Designing a minibinder against a YceI-like protein

The target is the lipid/polyisoprenoid-binding YceI-like domain-containing protein from Brumimicrobium.

Target sequence: MKKLIYGVFAFAAMGLTACGANDQEEVTNETKTEDTKEEVVAETYNLNSEESVLNWEGSWTGGKNDGKTHYGIVSISEGSVTKEGDNYKGSFTVDMNTIEVQDIDEASGKPKLEKHLNSEDFFNTSEYGTVNVTLNEIVDNKASITIDYHGVEMNETFPVEVNTSGDNMSISGEFGVDFEKANMSGMQVNPEKPEDGKVSSMINFELEAELSK

Starting binder sequence: SESDENVEELMRRLEEMMERIVSLEELKAYAKRFLESKGMYRLSPKQFVKLYRLLLRYKRFLRRQ

Computed backbone of the complex, before any changes:
């Protein structure tokens, strides 16, 4: 019983106790003058969707709703990171049909807000059910990503913590994405209710990704 | 902060309940009452992520039972 709770309750430090590098060798014959050559093996880690969290937080600006926020989750349905030495690359798919509001319940308007977020005024998830994200690099503890939001490309660079231990990798970080280029009508002042303000085009995210070989 | 300390205490209590293999619904109900007793009707995103990850792992454990 206690062993299971210990294994279920994960805090970041526990992943650091798994040891052992799994080297997958690729033999490369170089004809240059190097006396010794250390092989660099690419290692691919696959996303554990059920252990990962992508949190979103949206906010209102201006008017009577100024500073009002809501948050929830959205699932990364699949992804991978390939690590070759200190070089990181990856790809991830966000399932937009999994947007879920988490800070209010049904009586307080959860279904209404979720319907609104899925509507044509916002993410139009019936038409745009997935979003692809590329991890371009991690340099100096900063991840560079490209978000392909239905032909609208958004690039972000943000601090991350990456831990690798044995067969496991974790990546955590916080970043904002400015959806102004997506030109969503739901992020504009409603001319019939200008006193309400508007939903900010800036959406904040927190990522806690868990990956394994 | 005091709200962070309350979340850490809540997580410790939830772990004790998990040792007794209570249902996910019981855990959620307890967590709601605990937070409300502290005047905490909404969590920060970071506090939410901590609790959400704990509940996901317990849900996985229960499925395997």
């Amino acid at each position: 019983m206690k062993k299971l709770i210990y294994g279920v309750f994960a805090f970041a430090a526990m992943g650091l106790t798994a040891c052992g590098a799994n080297d997958q060798e690729e033999v490369t014959n170089e004809t240059k003058t190097e006396d010794t050559k250390e092989e660099v093996v690419a290692e691919t880690y696959n996303l554990n969707s059920e252990e990962s969290v992508l949190n979103w937080e949206g906010s209102w600006t201006g008017g009577k709703n100024d500073g009002k926020t809501h948050y929830g989750i959205v699932s990364i349905s699949e992804g991978s990171v390939t690590k070759e030495g200190d070089n990181y690359k990856g790809s991830f798919t966000v399932d937009m049909n999994t947007i879920e509001v988490q800070d209010i319940d049904e009586a307080s308007g959860k279904p209404k807000l979720e319907k609104h977020l899925n509507s044509e005024d916002f993410f139009n998830t019936s038409e745009y059910g997935t979003v692809n994200v590329t991890l371009n690099e991690i340099v100096d503890n900063k991840a560079s990503i490209t978000i392909d939001y239905h032909g609208v490309e958004m690039n972000e660079t943000f601090p991350v913590e990456v831990n690798t231990s044995g067969d496991n990798m974790s990546i955590s970080g916080e970043f904002g994405v400015d959806f102004e280029k997506a030109n969503m009508s739901g992020m504009q002042v409603n001319p019939e209710k200008p006193e309400d303000g508007k939903v900010s085009s800036m959406i904040n995210f927190e990522l806690e990704a868990e990956l394994s070989k | 902060s005091e709200s962070d300390e309350n979340v850490e205490e809540l997580m410790r209590r939830l772990e004790e309940m998990m040792e007794r293999i209570v249902s996910l619904e019981e855990l959620k109900a307890y967590a709601k009452r605990f937070l409300e007793s502290k005047g905490m009707y909404r969590l920060s995103p970071k506090q939410f992520v901590k609790l959400y990850r704990l509940l996901l792992r317990y849900k996985r454990f229960l499925r395997r039972q």

Every structure here is computed, and every effect on binding is predicted from those structures rather than measured.

1. Is valine in place of the binder's Ile21 beneficial, detrimental or neutral? Prediction: neutral. Neither side chain holds a lasting contact with the target, so shortening this loop residue removes no direct interaction, although the binder docks differently. The starting design remains the parent sequence, on which each step builds until a swap improves on it.

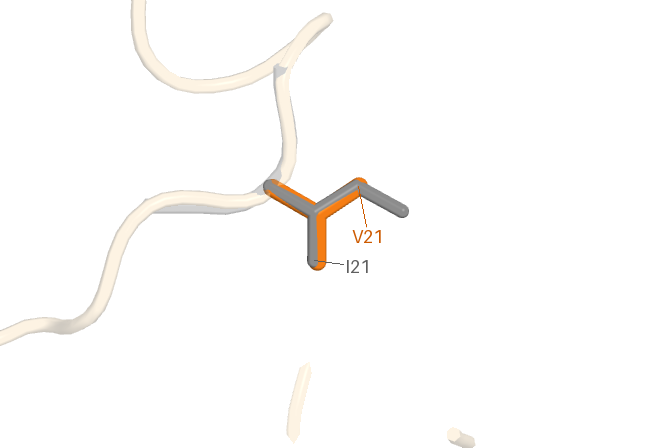
Valine in place of Ile21, with the old binder overlaid on the new pose and no target residue near enough to draw; close-ups show old side chains in gray, new ones in orange and target residues in blue. Each close-up shows one of several predicted models, with close polar atoms joined by dashes; the text follows the consensus of the predictions, so the two can differ.

2. Should we expect a binder with tyrosine in place of Leu43 to keep, gain or lose binding? Prediction: likely to lose a great deal. This loop residue hydrogen-bonds through its backbone to the target's Tyr71, and the variant has no reliable docked arrangement. Tyrosine offers the same backbone atoms, so perhaps its larger ring keeps the loop from settling into position.

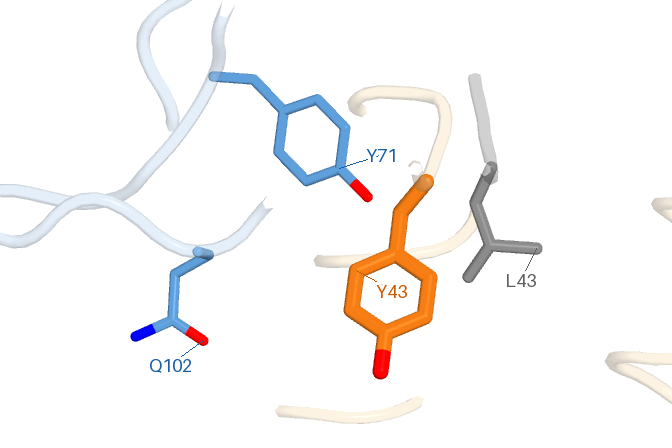
Tyrosine in place of Leu43, with target residues Tyr71 and Gln102.

3. Would arginine in place of Val49 set this binder back? Prediction: yes, binding worsens. Val49, in the binder's third helix, rests against the target's Val53 and Asn55. With arginine, the binder cannot be placed with confidence. A long, charged side chain probably suits this spot less well than a compact, nonpolar one.

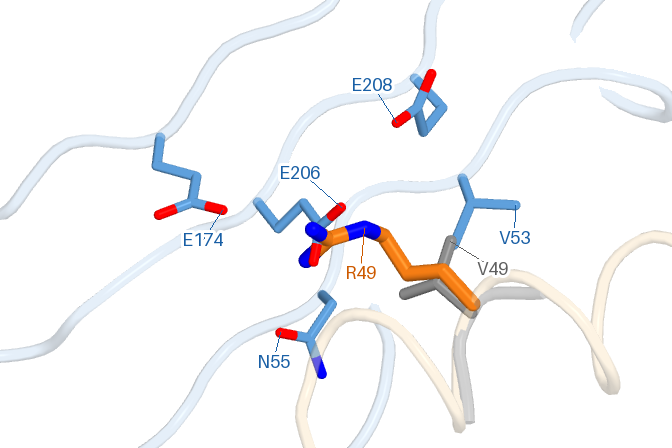
Arginine in place of Val49, overlaid on the earlier pose, with target residues Val53, Asn55, Glu174, Glu206 and Glu208.

4. Does leucine in place of Phe48 improve binding? Prediction: no, it makes binding much worse. From the third helix, the phenylalanine ring lies against the target's Tyr71, Ile73 and Gln102, whereas the leucine variant finds no convincing fit. Leucine is also hydrophobic, which suggests that the ring's size and flat shape matter.

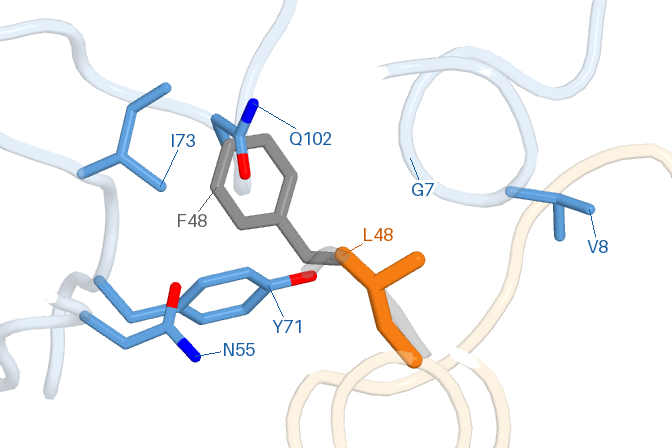
Leucine in place of Phe48, with target residues including Asn55, Tyr71, Ile73 and Gln102.

5. Does phenylalanine in place of Leu56 damage binding? Prediction: it does; binding suffers badly. Leu56, further along the third helix, only grazes the target's Glu50, Ser52 and Val53, yet the swap leaves the docking uncertain. A rigid ring may be harder to accommodate here, though such light contacts hardly explain so large a loss.

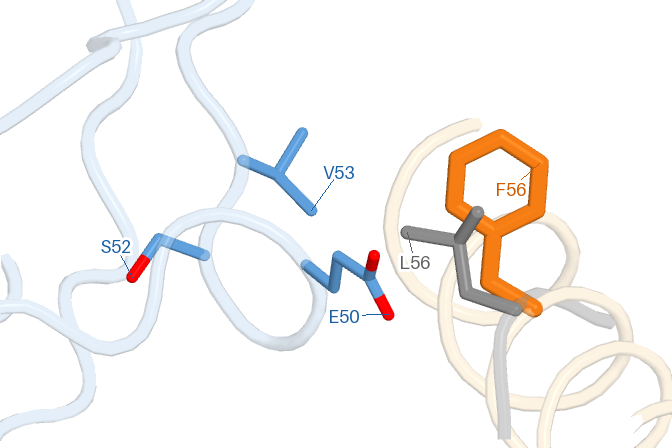
Phenylalanine in place of Leu56, overlaid on the earlier pose, with target residues Glu50, Ser52 and Val53.

6. Is the effect of lysine in place of Tyr58 on affinity positive, negative or null? Prediction: strongly negative. This third-helix tyrosine has no persistent contact with the target, but without it no dependable complex emerges. The contacts offer no explanation; the ring may support the binder's own fold.

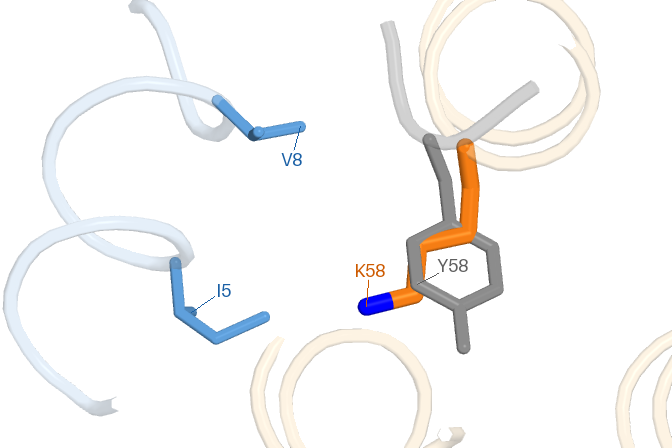
Lysine in place of Tyr58, overlaid on the earlier pose, with target residues Ile5 and Val8.

7. Which label fits tyrosine in place of Lys46: beneficial, detrimental or neutral? Prediction: highly detrimental. Near the start of the third helix, Lys46 forms salt bridges with the target's Glu174 and Glu206. The tyrosine variant has no well-defined position on the target. An uncharged, bulky ring plausibly makes a poor neighbor for these acidic side chains.

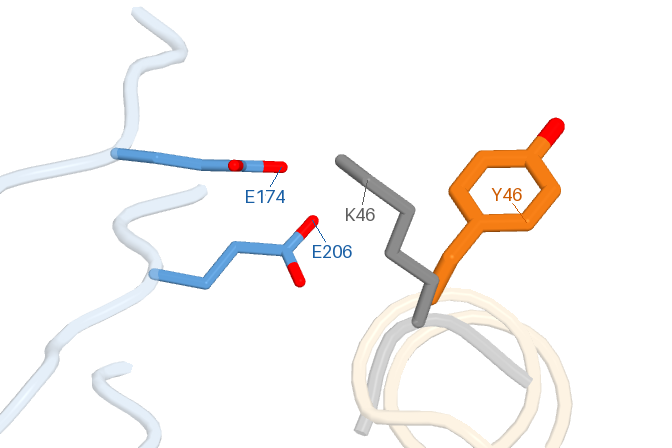
Tyrosine in place of Lys46, overlaid on the earlier pose, with target residues Glu174 and Glu206.

8. With alanine in place of Leu14, will the binder keep, gain or lose binding? Prediction: likely to gain binding. Neither residue at this first-helix position engages the target consistently, but the binder shifts. Its Lys28 now meets the target's Phe9 and Phe11, and its Ala31 meets Phe9, while Lys46 loses its salt bridge to the target's Glu206. The benefit seems indirect, perhaps arising from how the helices settle together. This variant becomes the parent sequence.

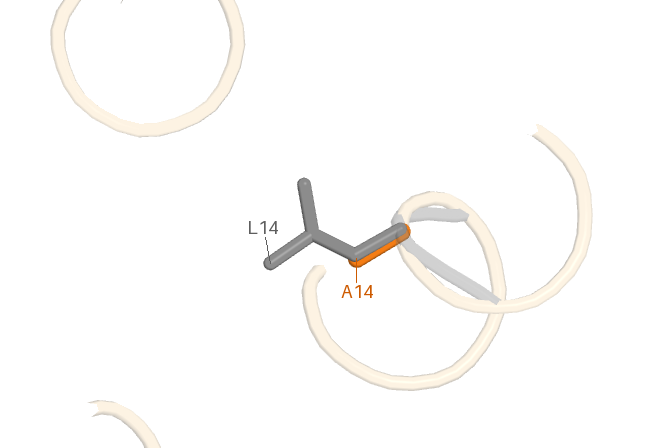
Alanine in place of Leu14, with the old binder overlaid on the new pose and no target residue near enough to draw.

9. Would alanine in place of Tyr52 be a move backward? Prediction: yes, binding worsens sharply. In the parent sequence, this third-helix ring covers the target's hydrophobic Phe11, Val53 and Ile73. With alanine, no trustworthy binding arrangement appears. A methyl group probably gives up that coverage without supplying any interaction in return.

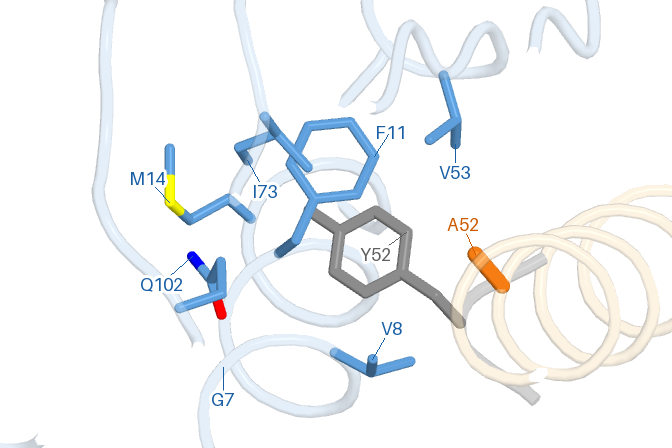
Alanine in place of Tyr52, with target residues including Phe11, Val53 and Ile73.

10. Does threonine in place of Ser44 improve binding? Prediction: no, it is roughly neutral. Both small hydroxyl-bearing residues merely brush the target's Tyr71 from the loop. The binder moves, and its Lys28 and Leu55 lose touch with the target's Phe11 and Val8, respectively, at little apparent cost. Serine stays.

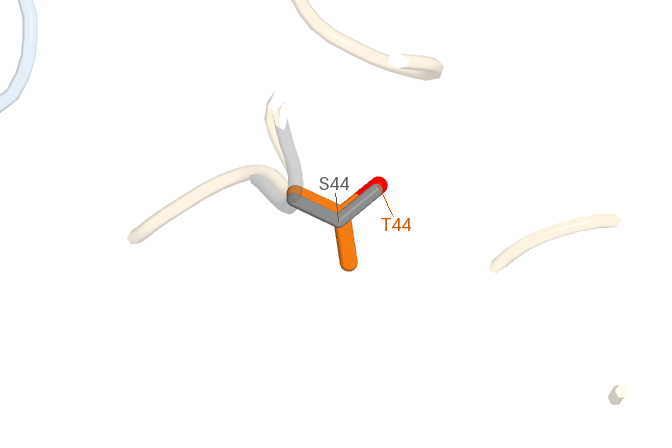
Threonine in place of Ser44, with no target residue near enough to draw.

11. Do phenylalanine in place of Pro45 and glutamine in place of Tyr52 together damage binding? Prediction: they don't; binding improves greatly. Pro45, early in the third helix, touches the target's Glu57 and Tyr71; phenylalanine keeps these and extends to Asn55, Trp56 and Glu206. Gln52 trades tyrosine's hydrophobic contacts for a hydrogen bond to the target's Asn55. The binder's Phe48 also reaches Asn55, its Arg53 forms a salt bridge with Glu206, and its Leu56 meets Glu208. Lost are the pairings of binder Arg42, Lys46 and Val49 with target Tyr71, Glu174 and Val53, respectively. Broader coverage of the target's strands plus a polar partner for Asn55 could explain the gain, but neither swap can be credited alone. Both join Ala14 in the parent sequence.

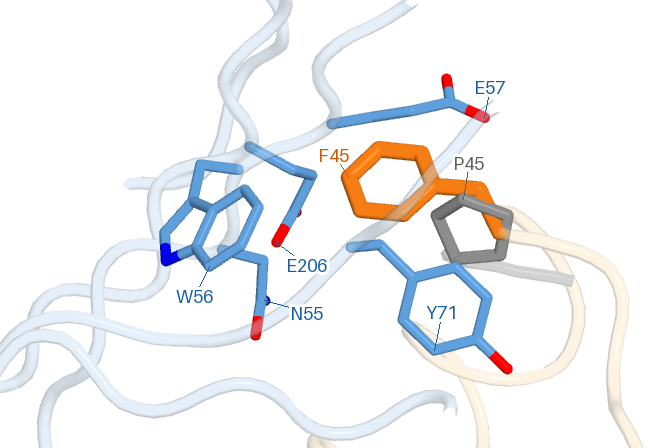
Phenylalanine in place of Pro45, with target residues Asn55, Trp56, Glu57, Tyr71 and Glu206.

12. Is the effect of leucine in place of Lys59, with tyrosine in place of Phe61, positive, negative or null? Prediction: about null. Late in the third helix, Lys59 hydrogen-bonds to the backbone of the target's Glu50; leucine instead leans on Glu51 as the binder shifts. Neither ring at position 61 stays in contact with the target. One interaction may simply offset the other, and neither swap is kept.

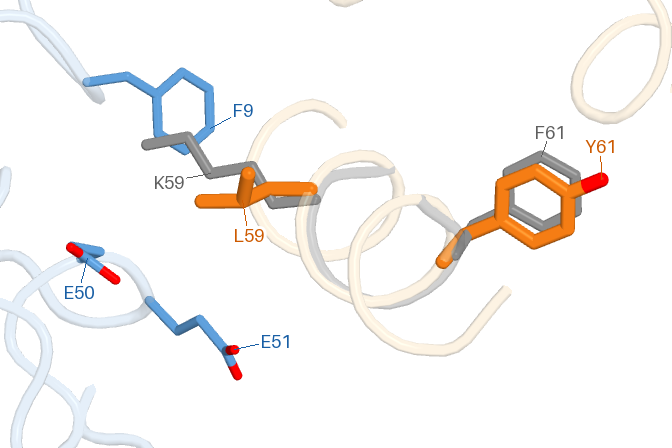
Leucine in place of Lys59 and tyrosine in place of Phe61, with the old binder overlaid on the new pose, and target residues Phe9, Glu50 and Glu51.

13. Would you call arginine in place of Phe48 beneficial, detrimental or neutral? Prediction: severely detrimental. Arginine retains the target's Tyr71 and Gln102, hydrogen-bonds to Asn55 and the backbone of Gly7, and loses Ile73. As the binder shifts, its Gln52 meets the target's Val53 and its Val49 leaves Asn55. The new hydrogen bonds apparently cannot replace a well-seated nonpolar ring.

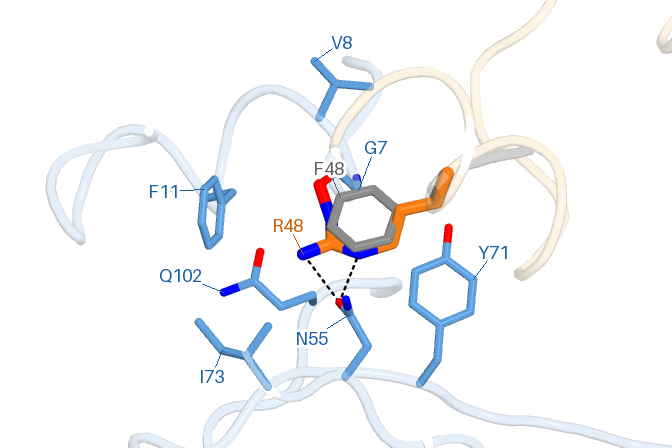
Arginine in place of Phe48, with the old binder overlaid on the new pose, and target residues including Gly7, Asn55, Tyr71, Ile73 and Gln102.

14. Is a binder with tyrosine in place of Arg42 and glutamine in place of Arg64 expected to keep, gain or lose binding? Prediction: likely to keep it. From the loop, Arg42 hydrogen-bonds to the target's Thr69 and forms a salt bridge with Asp103; tyrosine instead lies against Tyr71. At the end of the third helix, Gln64 skims the target's Asn168, where arginine had no regular partner. The binder's Lys46 also regains Glu174. These gains may balance the losses, and the parent sequence stands.

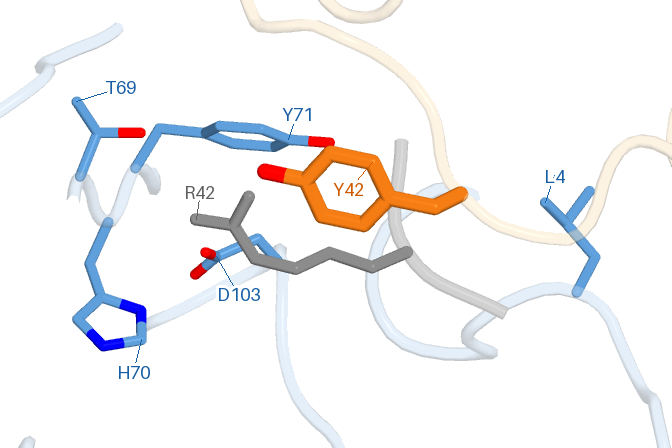
Tyrosine in place of Arg42, with target residues including Thr69, Tyr71 and Asp103.

15. Would threonine in place of Val49 cost this binder ground? Prediction: yes, binding worsens. Both residues sit against the target's Asn55 and Glu206, but the binder's neighboring Phe48 loses Asn55. Threonine has nearly valine's shape, so the likely problem is a hydroxyl replacing a methyl. As with arginine in step 3, added polarity seems unwelcome here.

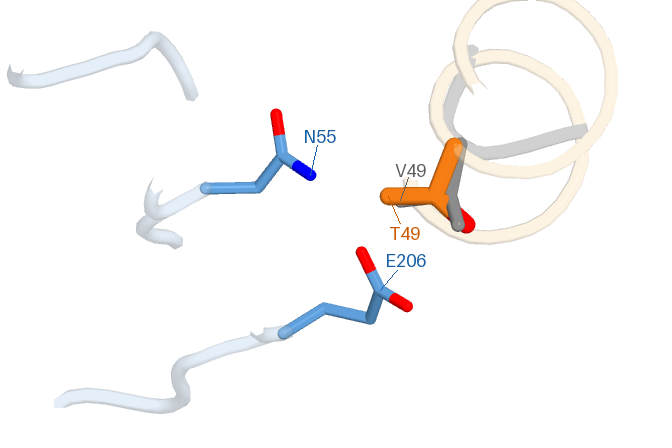
Threonine in place of Val49, with the old binder overlaid on the new pose, and target residues Asn55 and Glu206.

16. Does threonine in place of Arg60, with aspartate in place of Gln65, improve binding? Prediction: no, it makes binding worse. Arg60, in the third helix, touches the target's Glu51 and forms a salt bridge with Glu210; threonine offers only a hydrogen bond to Glu51. The binder's terminal residue has no lasting target contact either way. The binder shifts, its Leu56 gaining the target's Val53 and its Phe48 losing Asn55. A less positive binder may suit this acidic patch poorly, though the swaps cannot be separated.

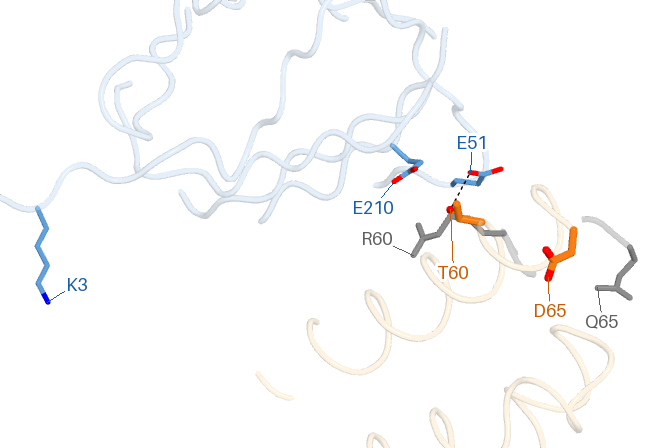
Threonine in place of Arg60 and aspartate in place of Gln65, with target residues Lys3, Glu51 and Glu210.

17. Do valine in place of Phe45 and histidine in place of Phe48 damage binding? Prediction: they do; binding suffers heavily. Valine keeps only the target's Glu57 and Tyr71, as proline did. Histidine retains Tyr71, hydrogen-bonds to Gln102 and touches Gly7 and Val8, but loses Asn55 and Ile73. The binder moves, and its Leu56 leaves the target's Glu208. Reduced coverage of the strands is a plausible cause, with each swap's share unknown.

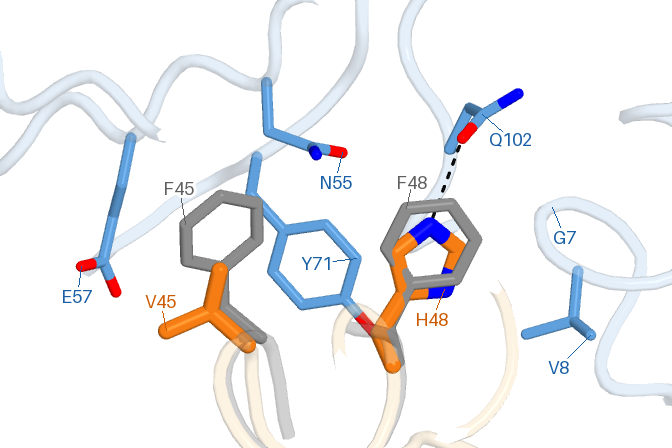
Valine in place of Phe45 and histidine in place of Phe48, with the old binder overlaid on the new pose, and target residues including Asn55, Glu57, Tyr71 and Gln102.

18. Is the effect of phenylalanine in place of both Leu56 and Arg60 positive, negative or null? Prediction: negative. Position 56 exchanges the target's Glu51 and Glu208 for Phe11 and Val53, while Phe60 holds no partner, forfeiting the Glu210 salt bridge. The binder's Phe48, Lys59 and Arg63 also lose contacts with the target's Asn55, Glu50 and Glu51, respectively. Either swap could contribute, as nonpolar rings seem ill matched to these glutamates.

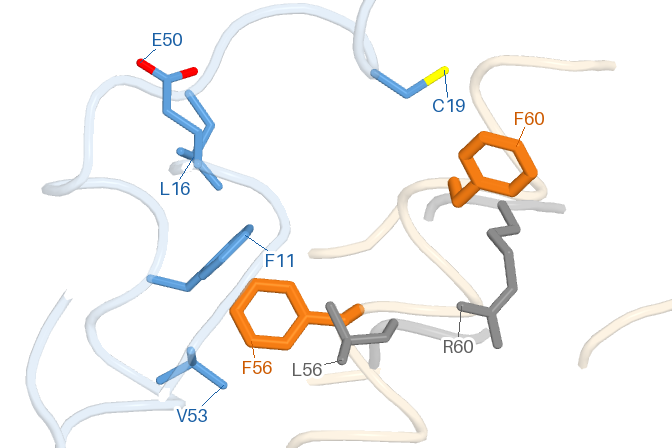
Phenylalanine in place of Leu56 and Arg60, with the old binder overlaid on the new pose, and target residues including Phe11, Glu50 and Val53.

The best design overall is the parent sequence from step 11, carrying Ala14, Phe45 and Gln52. Its interface is modelled with confidence, and it is predicted to bind far better than the starting design.

Final binder sequence: SESDENVEELMRRAEEMMERIVSLEELKAYAKRFLESKGMYRLSFKQFVKLQRLLLRYKRFLRRQ

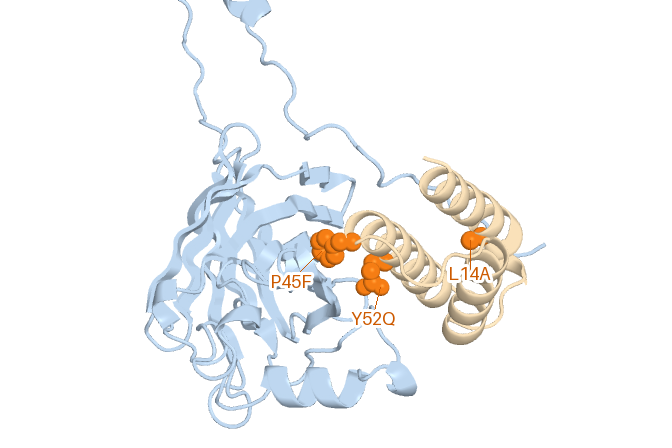
The whole final complex, with the target in pale blue, the binder in pale orange and side chains that differ from the start as orange spheres.

What does this target want from a binder? The predictions favor a helix laid against its strands around Asn55 and Tyr71. The binder's Phe48 has the clearest support, since leucine and arginine each fare far worse. Beside it, the favored residues are a compact, nonpolar Val49 and the combination of a broad ring at 45 with a hydrogen-bonding glutamine at 52.

Toward the target's Glu51, Glu206, Glu208 and Glu210, the predictions favor positive side chains, supplied by the binder's Arg53, Arg60 and Arg63, although none is tested alone. In the binder's loop, Leu43 contributes a backbone hydrogen bond to the target's Tyr71, while Arg42 appears replaceable. Away from direct contact, a small residue at 14 is preferred.

The swaps to avoid, by these predictions, are tyrosine at 43 or 46, phenylalanine at 56, polar side chains at 49, alanine at 52 and lysine at 58.